Researcher: The target is ribosome maturation factor RimM from Rubrobacter xylanophilus: MGELADPVVIGTITAPHGVRGTVRVRPAGEGRHLREGLSPLVGGRRRRILRARRTPKGFLVDLEGVPDRFRAAELRGEDLLLDRSELDAPEEDEFYVADLVGLEAVDERGGALGEVIETFPTPAHEVLVVRGEGGLLYVPFTREHVPEVDPRAGRAVVRPPEE

The starting minibinder is: GNRNRKLKIVMPEPEKGIYEFRLKNGKIIYLTKREQMRAVRKGIEAFKLYRKDPEAAEELKEEILKELNPVERDFFLEYYEYLKENL

Predicted starting complex, target first:
Amino acid sequence: MGELADPVVIGTITAPHGVRGTVRVRPAGEGRHLREGLSPLVGGRRRRILRARRTPKGFLVDLEGVPDRFRAAELRGEDLLLDRSELDAPEEDEFYVADLVGLEAVDERGGALGEVIETFPTPAHEVLVVRGEGGLLYVPFTREHVPEVDPRAGRAVVRPPEE
Amino acid sequence: GNRNRKLKIVMPEPEKGIYEFRLKNGKIIYLTKREQMRAVRKGIEAFKLYRKDPEAAEELKEEILKELNPVERDFFLEYYEYLKENL
């Protein structure tokens, strides 16, 4: 049953795709919440997103419990819903150092800040060292200072700390 | 560092932007976020020089100590030793 306190549509299923149950989803906004690991309400049932990828026409999404085209077709027109409180939940909170070193660091506007070249532990948090044009930036590995990490894209969004 | 090590992104930050840190001697110090990061940055800088030229790193350490306030200094000294011992 739709038991969300404050439901928000994160996308709408427009068509089946292929024969293995993938659905095409028109994202709400940029599609930020169409990603692996979230469990939106779809047709009144929570369904974990097993895989999601962006295409020029929207997103292709694999949903738990949707193993073939017939099950996918039954979901045509259904919204994917999350509670508003789920929109700010952390996605993934652990990363191997090997997956962080080499990432391009960009600011929130997409401007290049440099490359992550190493990490250091501290008692409070990890620190990423970013080599940029003007020298080294030392970035606390926290959601405030690293709001997004995307190893597949080879990029992390960074908010440098105040001096 | 160990590239197989997993790093955890911290969330949330300390509520008032104040970090509590217990030194090895039992003293508790309180640093603002700015103070903590300044000490961290200086510790890493000194450590990276230490890896190449320990004598130059000791000279840099003395200059750093002149720039830091008392809590930054306490944190920096312990952190710099930690880096040398563990990395």

All structures and effects on binding here are a prediction model's best guesses, not measurements.

What does I44→M/F47→A/K48→A/Y82→P do to the binder?

Modeller: Originally, I44, F47 and K48 surround target F120. I44 also touches target Y138, K48 pairs with target E118, and Y82 rests on target P121. The predicted effect is strongly negative, and no reliable bound arrangement emerges. Stripping side chains from around F120 and putting proline in a helix could both contribute.

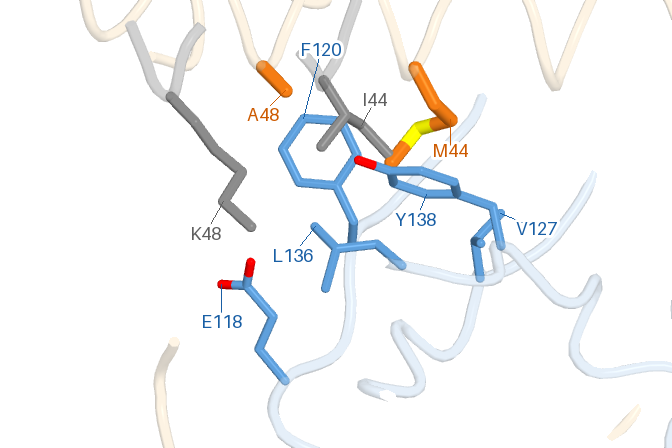
I44→M and K48→A near target E118, F120 and Y138, with old side chains gray, new ones orange and target residues blue. In every panel, a dashed line is a polar contact in that particular model; the description keeps to bonds found in a majority of the models.

Researcher: And I44→D alone?

Modeller: I44, in the first helix, lies against target F120 and Y138. The change is predicted to be severely damaging, leaving no dependable pose. Aspartate probably pays heavily for burying its charge against these rings.

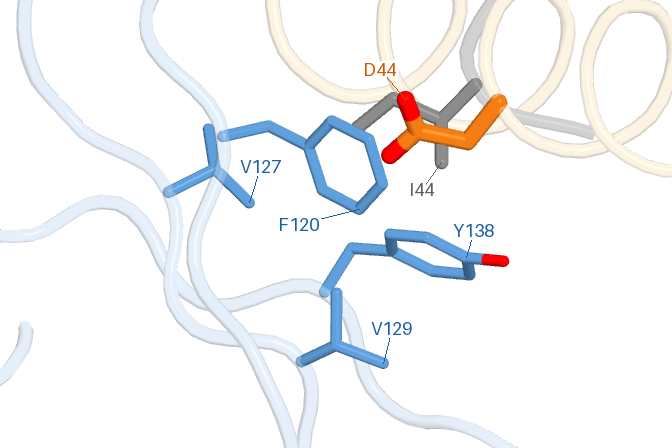
I44→D, overlaid on the earlier pose, beside target F120 and Y138.

Researcher: What about I9→V/E13→R/Q36→R/L87→F?

Modeller: Strand residue I9 sits among target D93, F141, T142, R143 and V146. E13 touches target T142, Q36 hydrogen-bonds to target H125, and L87 covers target F120 and P121. Here the predicted effect is negative. V9 trades V146 for target F95, R13 has no stable partner, R36 keeps the hydrogen bond, and F87 loses F120. Small losses may add up, but no single cause stands out.

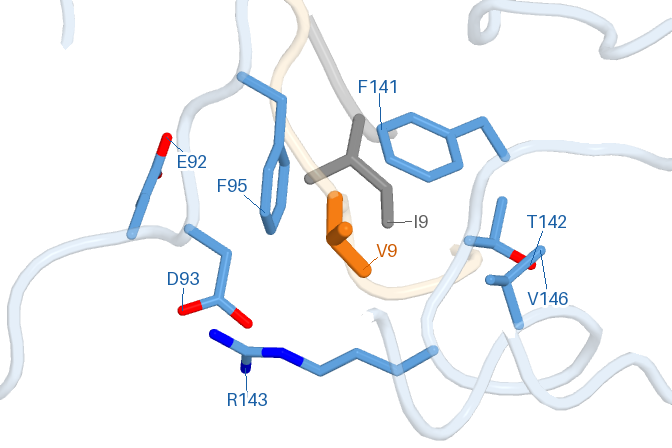
I9→V among target D93, F95, F141 and V146.

Researcher: How does Q36→F fare?

Modeller: Replacing that first-helix glutamine, with its hydrogen bond to target H125, is predicted to be advantageous. F36 lies across target T122, A124 and H125, while binder Y19 gains a hydrogen bond to H125. A broad ring seems to suit this target loop better than one polar contact. This variant becomes the incumbent, the design that subsequent changes build on.

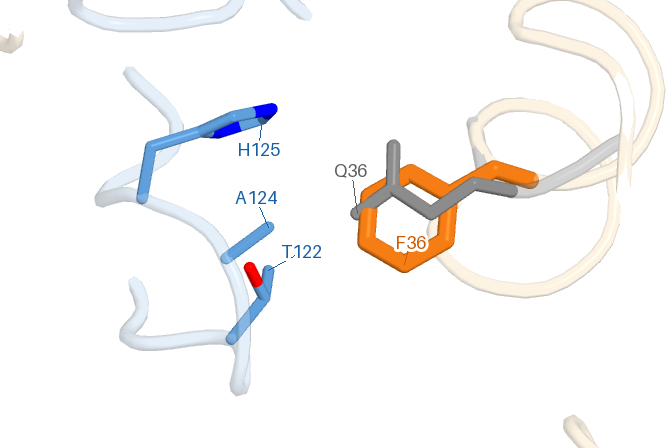
Q36→F beside target T122, A124 and H125.

Researcher: What happens with L7→N/I44→M/Y79→M?

Modeller: L7 fills a largely hydrophobic pocket of target V97, L100, T119, E126 and F141. I44 meets target F120 and Y138, while Y79 hydrogen-bonds to the backbone of target P121 and touches T122 and P123. The combination is predicted to be very damaging, with no credible placement of the binder. Polar asparagine in that pocket is one suspect; losing the tyrosine's hydrogen bond is another.

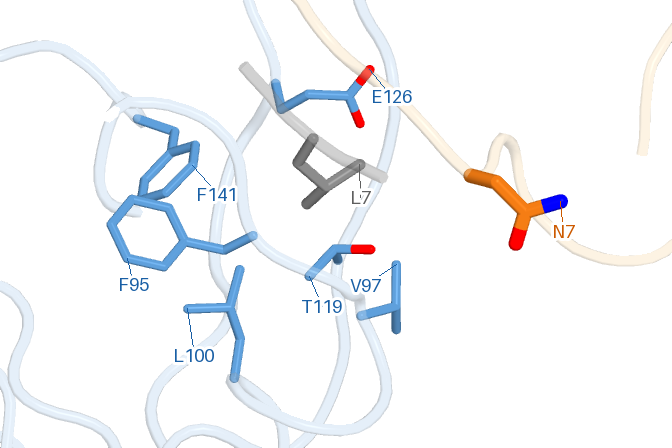
L7→N, overlaid on the earlier pose, among target V97, L100 and F141.

Researcher: And K6→H/E13→R/F75→V/Y79→L?

Modeller: K6 forms a salt bridge with target E94, E13 sits by target E144, and F75 and Y79, in the third helix, hold the target's P121 to P123 stretch. The predicted effect is sharply negative. The binder shifts: H6 reaches target P7 and V8, R13 pairs with target D93, V75 disengages, and L79 retains only target T122. The smaller replacements probably cover that stretch less well than the aromatic rings.

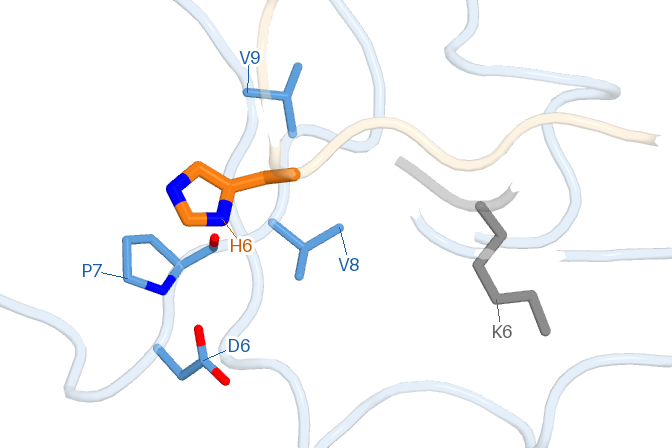
K6→H near target P7 and V8, with the old binder overlaid on the new pose.

Researcher: What of R34→P/M37→V/I44→G?

Modeller: All sit in the first helix, where R34 touches target E163, M37 meets target V127, Y138 and P140, and I44 covers target F120 and Y138. This is predicted to be highly damaging, and no trustworthy complex results. Proline and glycine likely destabilize the helix just as its hydrophobic face is cut back.

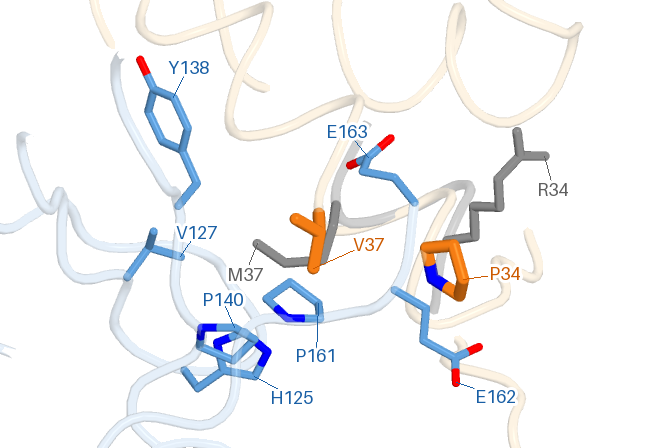
M37→V and R34→P, overlaid on the earlier pose, near target Y138, P140 and E163.

Researcher: How about N2→L/L7→N/E13→R/V40→L?

Modeller: N2 grazes target V97, L7 occupies the pocket around target L100, E13 neighbours target E144, and V40 touches target T122. A large negative effect is predicted. In a shifted pose, L2 and R13 lack stable contacts, L40 adds target V127, and N7 makes only a backbone hydrogen bond to V97. Losing leucine from the pocket is a plausible cause, though it is not isolated.

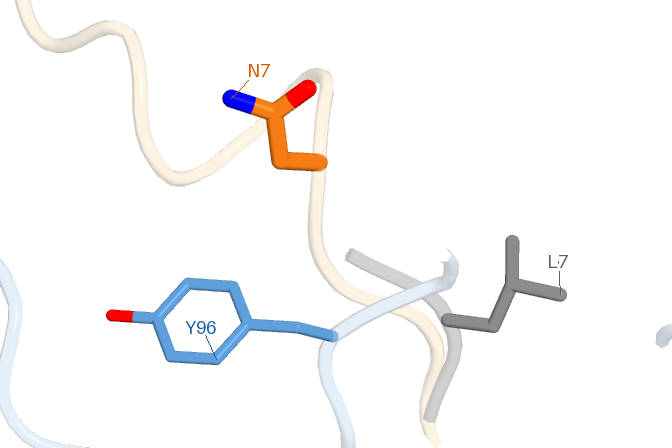
L7→N near target Y96, with the old binder overlaid on the new pose.

Researcher: What comes of I9→N/E13→R/M37→D/L87→Y?

Modeller: I9 nestles by target F141 and V146, E13 by target E144, M37 on target V127, Y138 and P140, and L87 on target F120 and P121. The set is predicted to be damaging. N9 finds hydrogen bonds to the target backbone, but R13 and D37 make only glancing contacts, and Y87 loses F120. Aspartate seems a poor substitute for methionine on a hydrophobic patch, although the other changes may contribute.

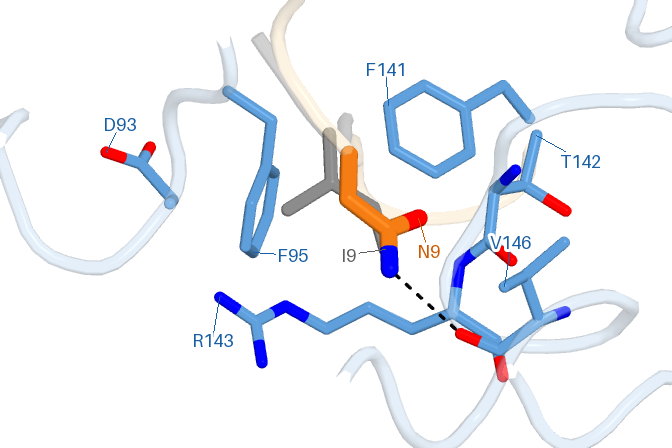
I9→N near target T142, R143 and V146, with the old binder overlaid on the new pose.

Researcher: And I9→A by itself?

Modeller: I9 touches target D93, F141, T142, R143 and V146. Alanine is predicted to be tolerated, with about the same result, so the incumbent stays. A9 contacts only D93, keeping their backbone hydrogen bond. In this pose, backbone pairing may matter more here than side-chain bulk.

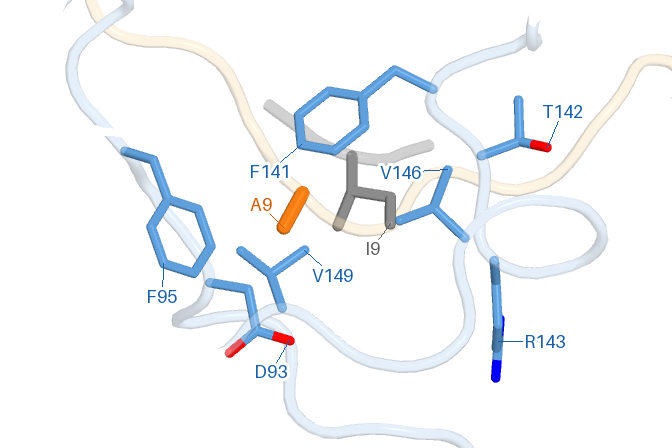
I9→A among target D93, F141 and V146.

Researcher: What does N2→F/R34→N/V40→Q do?

Modeller: N2 brushes target V97, R34 touches target E163, and V40 rests on target T122. The predicted effect is heavily negative. F2 remains peripheral, N34 loses its contact, and Q40 still meets T122, while binder M37 slips off target V127 and Y138. Polar glutamine may disturb the helix's packing, but the contacts don't fully explain so large a drop.

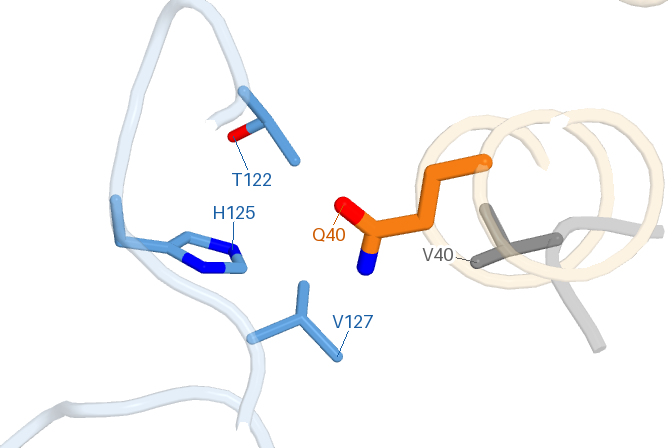
V40→Q beside target T122, H125 and V127.

Researcher: What about K8→R?

Modeller: K8, on the first strand, lies against target E94. The predicted effect is neutral, and the incumbent is kept. Arginine adds a salt bridge to target D93, perhaps too exposed to water to be worth much.

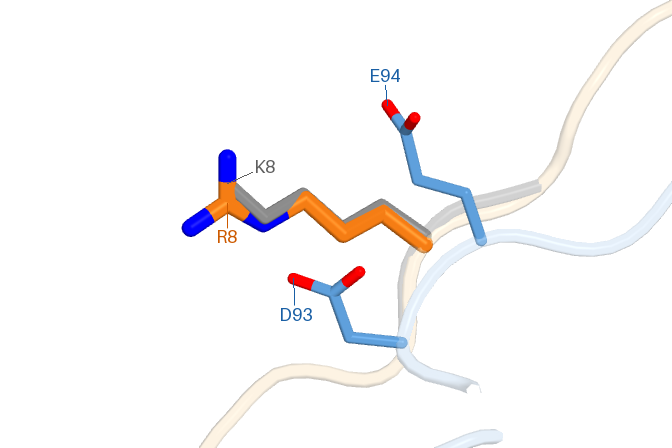
K8→R beside target D93 and E94.

Researcher: And K8→Y/P12→A/L87→Q?

Modeller: K8 touches target E94, loop residue P12 has no lasting contact, and L87 covers target F120 and P121. The predicted effect is positive, making this the incumbent. Y8 reaches target G29, R32, E94 and Y96, hydrogen-bonding to R32. A12 pairs with the backbone of target F141 and R143, and Q87 keeps P121.

The strand also slides by two residues: I9 takes over L7's pocket, and M11 takes I9's former site. Alanine has the backbone NH that proline lacks, which may favor this register, though the three changes are not separated.

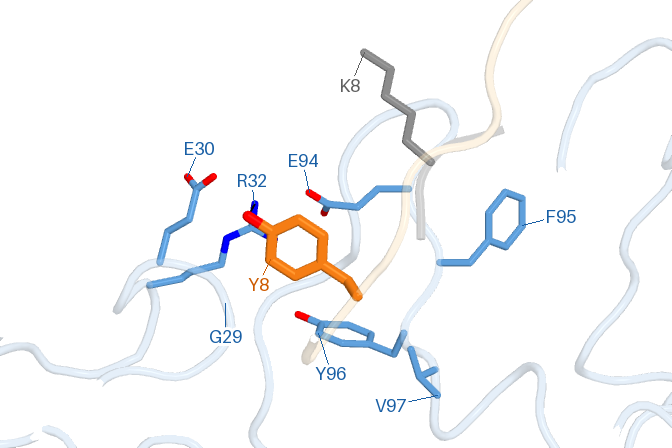
K8→Y near target G29, R32, E94 and Y96, with the old binder overlaid on the new pose.

Researcher: How does V10→R/M11→L/F36→Y/Y79→N compare?

Modeller: V10 touches target D93, M11 fills the site by target F95, F141 and V146, F36 covers target T122, A124 and H125, and Y79 bonds to the backbone of target P121. Together the changes are predicted to be damaging. R10 pairs with target E91 and E94 but approaches the target's positively charged R32. L11 makes fewer contacts, Y36 hydrogen-bonds to H125 while leaving T122 and A124, and N79 loses the P121 bond. A looser hold on that target loop may outweigh the new salt bridges.

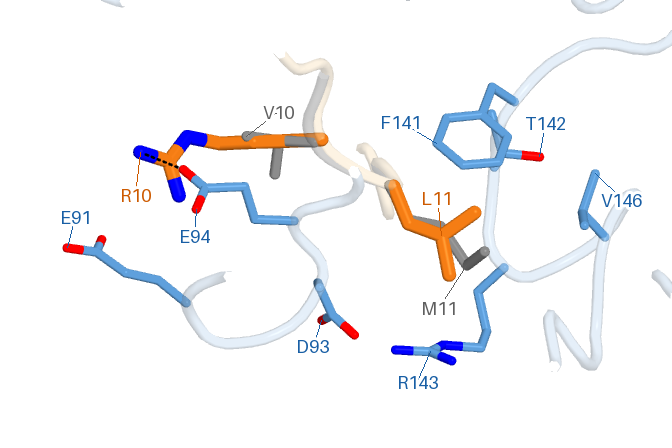
M11→L and V10→R near target E91, E94, F141 and R143.

Researcher: What about I9→F?

Modeller: I9 now pairs with the backbone of target F95 and sits among target L100, T119, E126 and F141. A negative effect is predicted. The pose moves, and F9 retains only F141. The rigid ring is probably too bulky for this pocket.

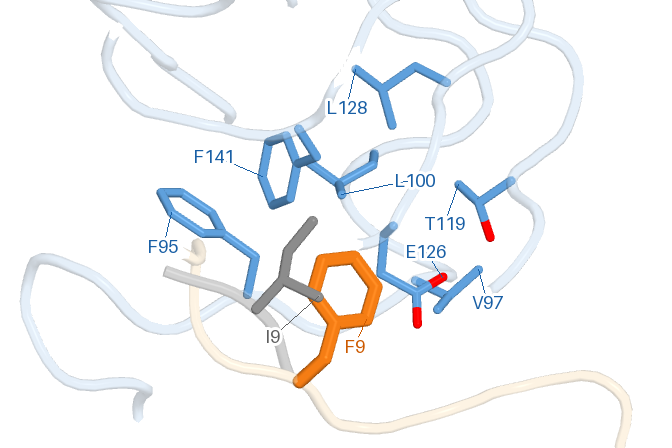
I9→F among target L100, T119, E126 and F141.

Researcher: And Y8→A/V10→R/M11→L/P14→S?

Modeller: Y8 spans target G29, R32, E94 and Y96, V10 touches target D93, M11 sits by target F141 and V146, and P14 skims target R143 and E144. This variant is predicted to be advantageous and becomes the incumbent. A8 keeps E94 and Y96. R10 forms a salt bridge with target E91 and bonds to the backbone of target E92. L11 meets target F141, T142 and R143, while S14 has no steady partner.

Arginine plausibly suits this acidic loop, though no change earns sole credit. The presence of V10→R/M11→L here suggests that F36→Y or Y79→N accounts for the earlier setback with that pair.

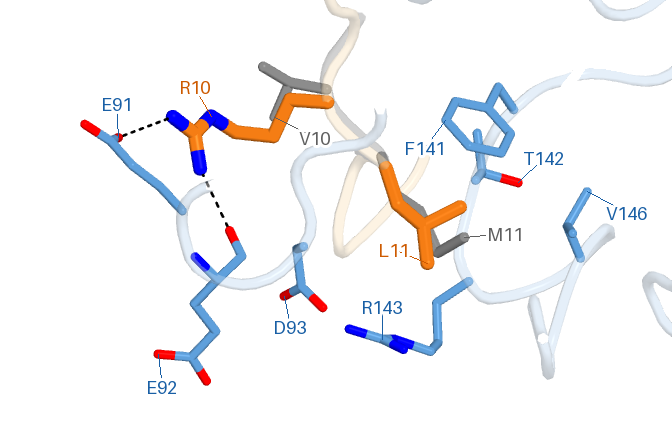
M11→L and V10→R near target E91, E92, D93 and F141.

Researcher: Which design is best overall?

Modeller: This incumbent, whose predicted binding is far better than the start's, with a confidently modelled interface. It carries K8→A/V10→R/M11→L/P12→A/P14→S/Q36→F/L87→Q: GNRNRKLAIRLAESEKGIYEFRLKNGKIIYLTKREFMRAVRKGIEAFKLYRKDPEAAEELKEEILKELNPVERDFFLEYYEYLKENQ

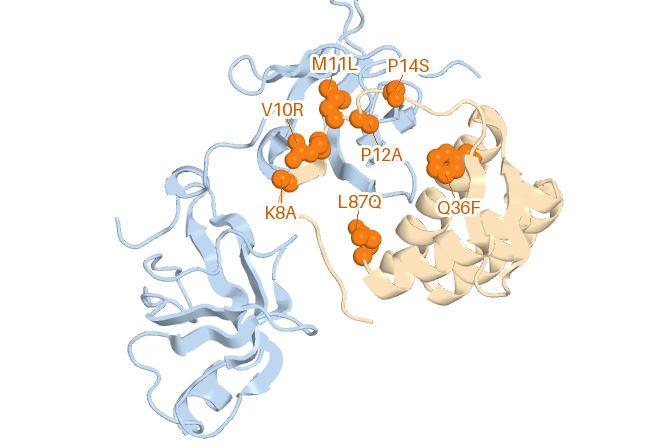
The final complex, with the target pale blue, the binder pale orange and side chains that differ from the start as orange spheres.

Researcher: What does this target want from a binder?

Modeller: The predictions favor two gripping surfaces. One is an extended segment, binder positions 7 to 12, pairing with the backbone of target D93, F95, V97, F141 and R143. It favors an aliphatic side chain, I9 in the final register, in the pocket by target L100. R10 complements the acidic loop, L11 supplies hydrophobic contact, and A12 offers a free backbone NH.

The other is helical and mostly nonpolar. Binder F36 lies on the loop around target T122, M37 on target P140, and I44 and F47 on target F120, with K48 pairing with target E118 at the rim. The binder's aromatic F75, Y79 and Y82 cover target P121 to P123. Single changes give the clearest support for I9, F36 and I44; the rest is inferred from contacts and combined changes.

The predictions argue against charged or polar residues on the hydrophobic patches, an aromatic ring in the aliphatic pocket, proline or glycine in the contacting helices, and shrinking Y79. An extra salt bridge alone need not improve predicted binding.